# Reading the interface between a minibinder and a viral tail protein

Our target is a tail protein from a viral metagenome, possibly just one domain of it.

Target sequence: MITLAKEKETKKKDEEWDEIDTTPRSMSVGETIEGKFSGTRPGKFGKIFMLDKGDGTVYNIYGGIQFDSVLTQDSVGIRFRIRCLGKEKTSRGMEVWTYKFHKARLTSEQT

Starting minibinder: MSLFERFLAKGMTAKDMAKELKKMKYEELAKADSEESKEEVNRHFEIALESIFFQLEERGLIDADDYYDFVN

Nothing here has been tested at the bench: all structures and all changes in binding are computed predictions.

## Along the binder's third and fourth helices

We begin with Glu57Tyr, on helix 3 of the binder, where the glutamate forms a salt bridge with the target's Arg92. The modelled interaction gets weaker. The variant has no reliable placement on the target, so we cannot say what the tyrosine touches. The lost charge pairing is a plausible cause, and the starting design remains our baseline.

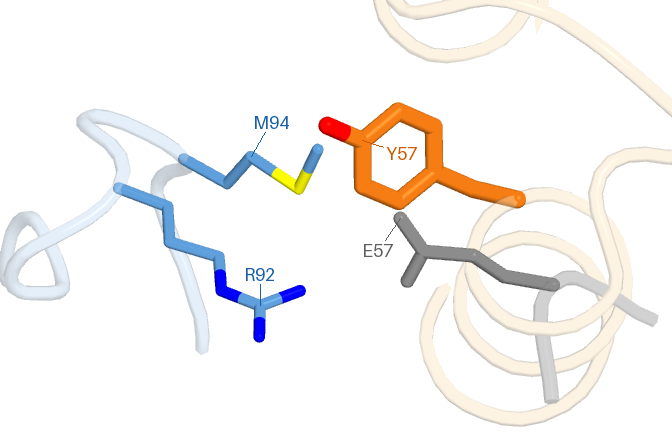
Glu57Tyr near the target's Arg92 and Met94, with the old side chain in gray, the new one in orange and target residues in blue. Throughout, dashed lines are the polar contacts of just the one model drawn; the text follows the consensus of the predictions, so the two can differ.

Earlier on the same helix, Glu40Ala shortens a side chain that rests against the target's Arg25. The modelled interaction stays about the same, and we keep the baseline. Alanine makes no lasting contact with the target, which suggests that the glutamate's contact contributes little.

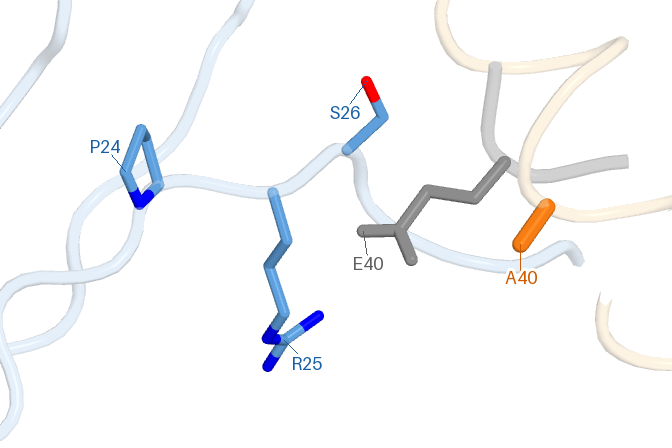
Glu40Ala beside the target's Pro24, Arg25 and Ser26.

Now to helix 4 and Tyr67Phe. The tyrosine lies against the target's Met94 and hydrogen-bonds to the backbone of its Glu95. Here the modelled interaction becomes much stronger, and this variant is the new baseline. The phenylalanine lies against the target's Arg92 instead, while the binder's Glu50 loses a packing contact with the target's Trp97. Only a hydroxyl has been removed. Perhaps the ring, no longer tethered by a hydrogen bond, can settle into a better position along the arginine.

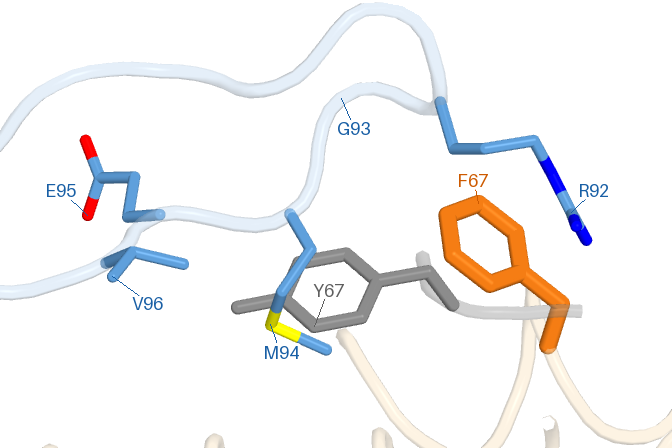
Tyr67Phe with the target's stretch from Arg92 to Val96.

Back on helix 3, Phe54Leu replaces a ring that touches the target's Ile65. The result is a far weaker modelled interaction, so phenylalanine stays. Leucine still reaches Ile65, and the contacts alone don't explain the drop. A smaller side chain may simply fill this hydrophobic spot less well.

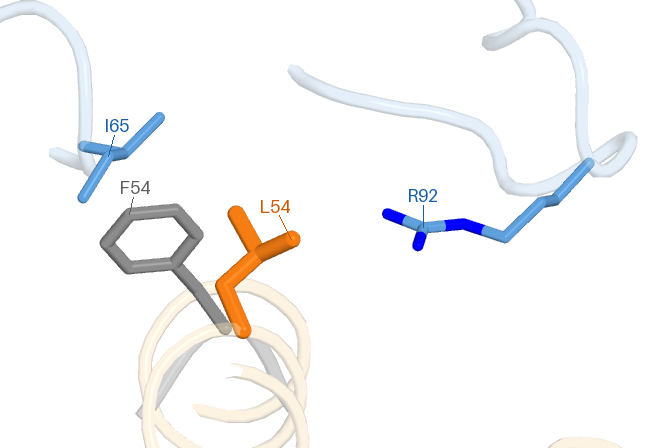
Phe54Leu near the target's Ile65 and Arg92.

## The target's loop around Ser26

His44Asn changes a well-connected residue on helix 3. The histidine touches the target's Arg25, Ser26, Phe45 and Tyr62, and hydrogen-bonds to that serine. There is no real change in the modelled interaction, and the baseline stands. Asparagine keeps the hydrogen bond and the contacts with both aromatic residues. That seems to be enough, so a ring may be unnecessary here.

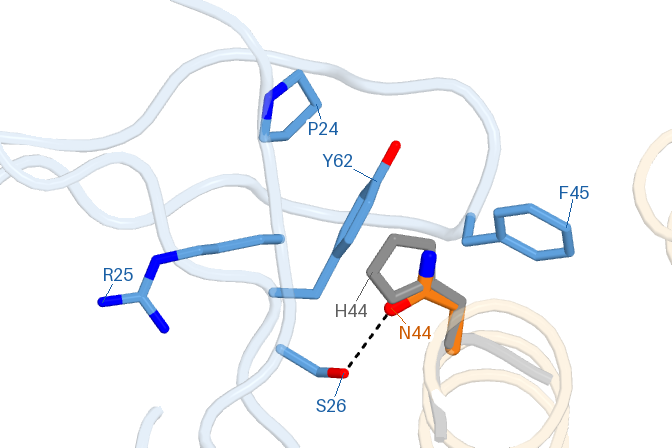
His44Asn among the target's Pro24, Arg25, Ser26, Phe45 and Tyr62.

The next variant combines Lys25Leu and Arg43Asn. The binder's Lys25, on helix 2, has no regular partner on the target. Its Arg43, on helix 3, hydrogen-bonds to the target's Ser26 and the backbone of Met27, and leans on Trp97. Together the mutations weaken the modelled interaction, and neither is kept.

Leu25 stays clear of the target. Asn43 holds on to Ser26 and Trp97 but loses the bond to Met27. Elsewhere, the binder's Glu40 gains a hydrogen bond to Ser26, and its Ile47 loses touch with the target's Gly63. Asparagine's shorter reach could be responsible, though we cannot separate the two mutations.

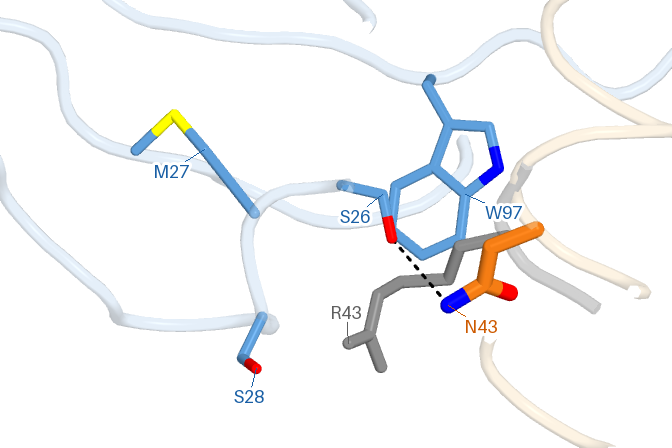
Arg43Asn with the target's Ser26, Met27, Ser28 and Trp97.

Met24Tyr and Glu40Trp also come as a pair. Met24, on helix 2, sits against the target's Lys44 and Phe45, while Glu40 touches the target's Arg25 and bonds to the backbone of Ser26. The modelled interaction weakens sharply, and we discard both. The complex is too uncertain for us to read new contacts. Since alanine is tolerated at position 40, crowding by either large ring seems likelier than a need for glutamate.

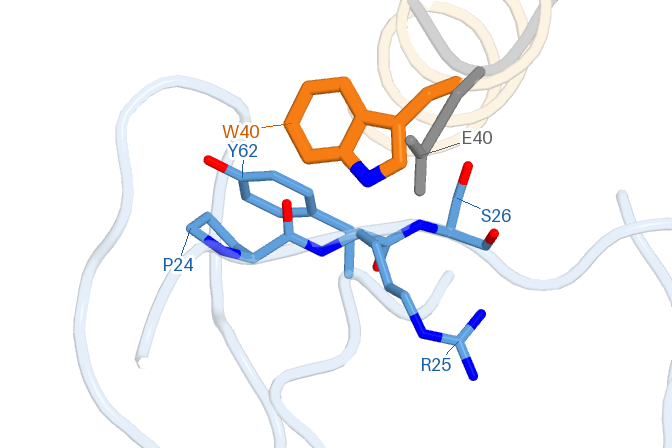
Glu40Trp, with the variant laid onto the earlier design's pose, near the target's Pro24, Arg25, Ser26 and Tyr62.

## The target's surface from Lys87 to Trp97

We return to helix 4 with Phe67His, replacing the ring that lies along the target's Arg92. This gives a weaker modelled interaction, and phenylalanine remains. Histidine still touches Arg92 and even adds a hydrogen bond to its backbone. Notice that tyrosine and histidine both make a hydrogen bond here, and both trail phenylalanine. We can infer that this position prefers a nonpolar ring.

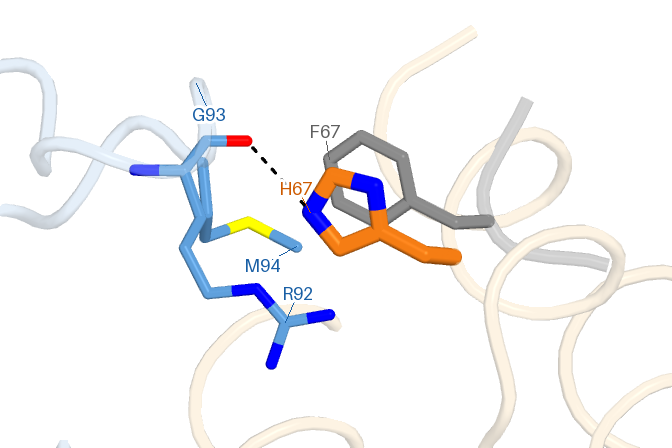
Phe67His beside the target's Arg92, Gly93 and Met94.

Glu28Ala with Glu46Val takes away two acidic side chains. Glu28, on helix 2, forms a salt bridge with the target's Lys44 and touches its Phe45. Glu46, on helix 3, forms a salt bridge with the target's Lys87 and a hydrogen bond with Trp97, though it also sits near the like-charged Glu95. The modelled interaction is much weaker for this pair, so the baseline holds.

Ala28 no longer reaches the target, and Val46 makes only packing contacts with Lys87 and Trp97. The binder's Met24 and Lys31 lose their contacts around the target's Lys44, while its Leu3 and Phe45 gain some in that region. Losing both salt bridges probably matters, but their shares are unknown.

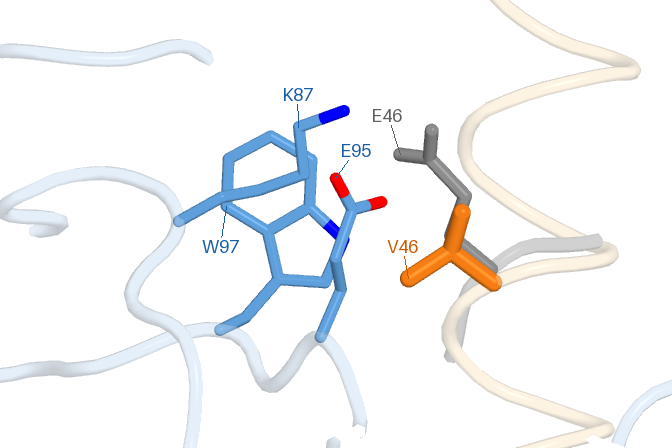
Glu46Val with the target's Lys87, Glu95 and Trp97.

Glu46Leu changes just one of those glutamates, the partner of the target's Lys87 and Trp97. On its own, it makes the modelled interaction far weaker, and we retain Glu46. Leucine finds no stable contact, and the binder's Ile47 loses Trp97, although its Tyr68 picks up the target's Met94. Neither leucine nor valine can form the salt bridge or the hydrogen bond, so those polar interactions look valuable despite the nearby Glu95.

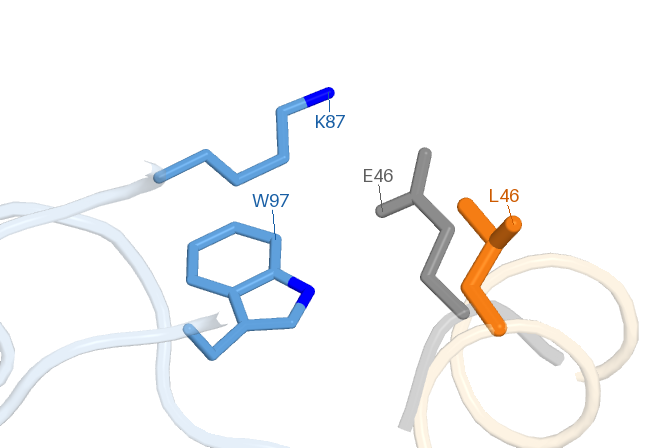
Glu46Leu near the target's Lys87 and Trp97.

Further along helix 3, Phe53Ile swaps out a ring that rests on the target's Met94. The modelled interaction loses strength, and the baseline is unchanged. Isoleucine touches the same methionine, so the contacts offer no explanation. Methionine often pairs well with an aromatic face, which a branched side chain cannot provide.

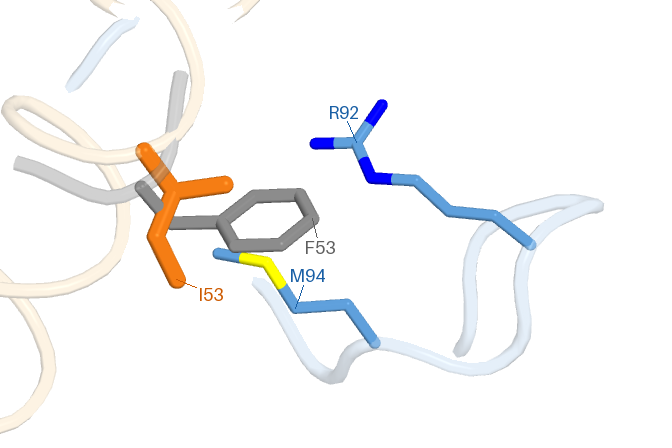
Phe53Ile beside the target's Arg92 and Met94.

## The periphery of the interface

Ser2Thr and Lys19Ala alter the binder's N-terminal loop and helix 2, at positions with no sustained target contact. With both in place, the modelled interaction gets stronger, and we carry them forward as the baseline. Neither new residue engages the target, so the contacts don't account for the gain. Alanine might favor the helix, but that is speculation, and neither mutation can take the credit alone.

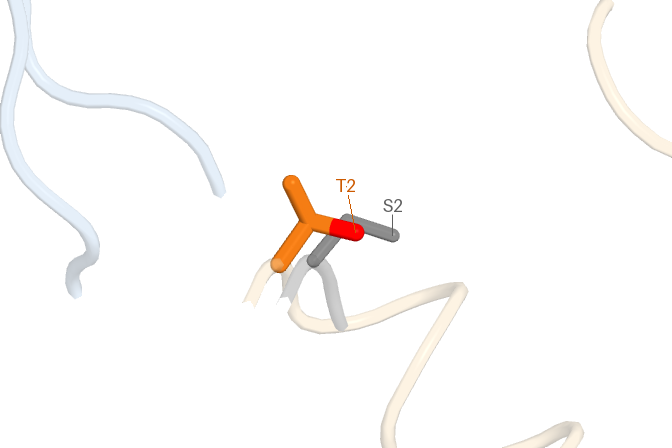
Ser2Thr, with no target residue close enough to be drawn.

Phe45Ala is on the binder's helix 3, where the ring only grazes a target residue that happens also to be Phe45. We see a weaker modelled interaction and leave the ring in place. Alanine is just as marginal a contact. However, the binder's Arg43 loses its bond to the target's Ser26 backbone and its packing with Met27 and Ser28, while the binder's Phe67 gains the target's Met94. The ring may help position the helix for its neighbors.

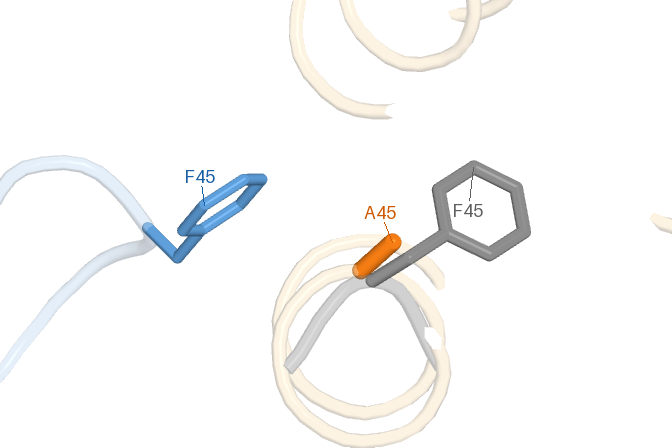
The binder's Phe45Ala mutation near the target's Phe45.

Glu36Leu, also on helix 3, replaces a residue that makes no consistent contact with the target. The modelled interaction drops off steeply, so Glu36 stays. Leucine just brushes the target's Pro24 and Phe45. Meanwhile, the binder's Glu40 loses the target's Arg25, and both Glu40 and Arg43 lose their bonds to the Ser26 backbone, though Arg43 now presses against that serine. The leucine may nudge the helix out of alignment with this loop.

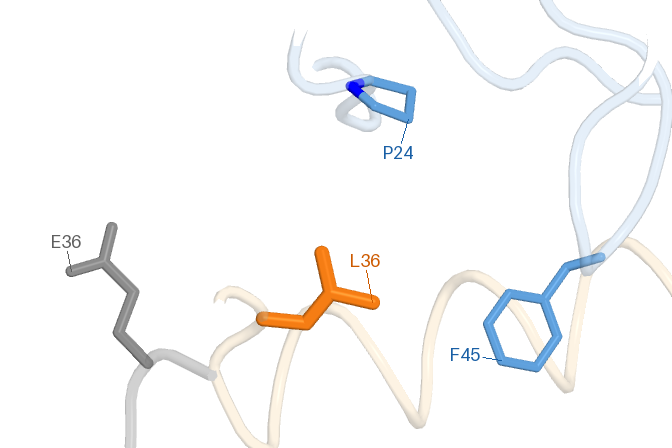
Glu36Leu near the target's Pro24 and Phe45, with the old binder laid onto the new pose.

## Helix 3 between the target's Ser26 and Trp97

Consider Arg43Leu. In this baseline, the arginine hydrogen-bonds to the target's Ser26 and to the backbone of both Ser26 and Met27, and it touches Met27, Ser28 and Trp97. The mutation leaves the modelled interaction far weaker and is not kept.

Leucine touches Ser26 and Trp97 but makes no hydrogen bonds. The binder's Glu40, His44 and Glu46 lose packing with the target's Arg25, Ser26 and Lys87, respectively, while its Glu50 regains Trp97. Taken with the asparagine variant, this suggests a need for both length and hydrogen-bond donors.

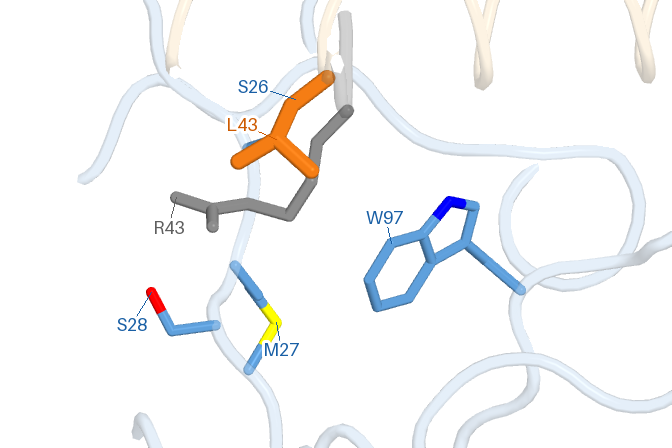
Arg43Leu with the target's Ser26, Met27, Ser28 and Trp97.

Met24Val and Ile47Met exchange hydrophobic shapes on helices 2 and 3. Met24 touches the target's Lys44 and Phe45, and Ile47 sits against its Tyr62, Gly63 and Trp97. A large loss of strength follows in the modelled interaction, and we keep neither mutation.

Val24 loses Lys44, and Met47 loses Tyr62. The binder's Arg43 trades its hydrogen bonds to the target's Ser26 for simple packing and loses packing with Met27. The binder's Leu3 and Phe45 gain contacts with the target's Gly46 and Phe45, respectively. Shape probably matters as well as hydrophobicity, but either mutation could be the cause.

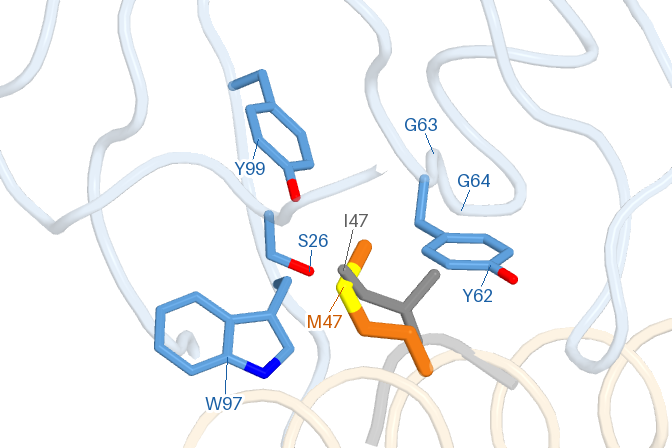
Ile47Met among the target's Ser26, Tyr62, Gly63, Gly64, Trp97 and Tyr99.

## The whole interface

The best design carries Ser2Thr, Lys19Ala and Tyr67Phe. Its modelled interaction is much stronger than that of the starting design, and its interface is predicted with confidence.

Final minibinder: MTLFERFLAKGMTAKDMAAELKKMKYEELAKADSEESKEEVNRHFEIALESIFFQLEERGLIDADDFYDFVN

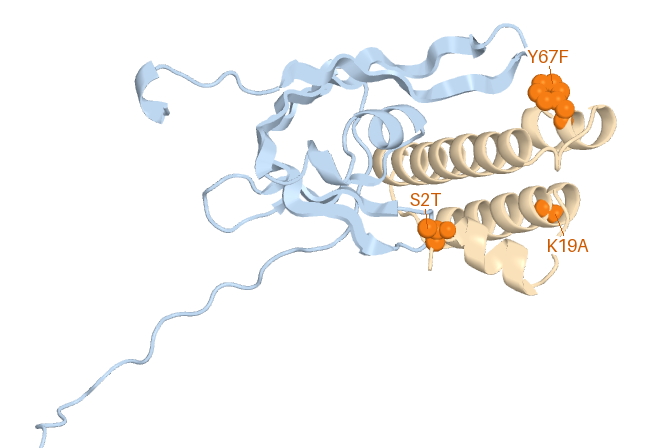
The final complex, with the target in pale blue, the binder in pale orange and the side chains that differ from the start as orange spheres.

So what does this target want? The predictions favor a binder whose helix 3 carries most of the interface, with charged side chains in specific places: Arg43 for the target's loop at Ser26 and Met27, Glu46 for its Lys87 and Trp97, and Glu57 for its Arg92. They also favor phenylalanine at binder positions 53, 54 and 67, against the target's Met94, Ile65 and Arg92, respectively.

The binder's Met24, Glu28 and Ile47 look worth keeping, although they change only in paired mutations. Position 40 tolerates alanine, and position 44 tolerates asparagine. At the periphery, the predictions favor Thr2 and Ala19 together, and retaining the binder's Glu36 and Phe45, even though these residues make little or no target contact.

Finally, the predictions argue against replacing the charged anchors with hydrophobic residues, trading the interface phenylalanines for aliphatic ones, putting a polar ring at position 67, or adding bulky rings at positions 24 and 40 together.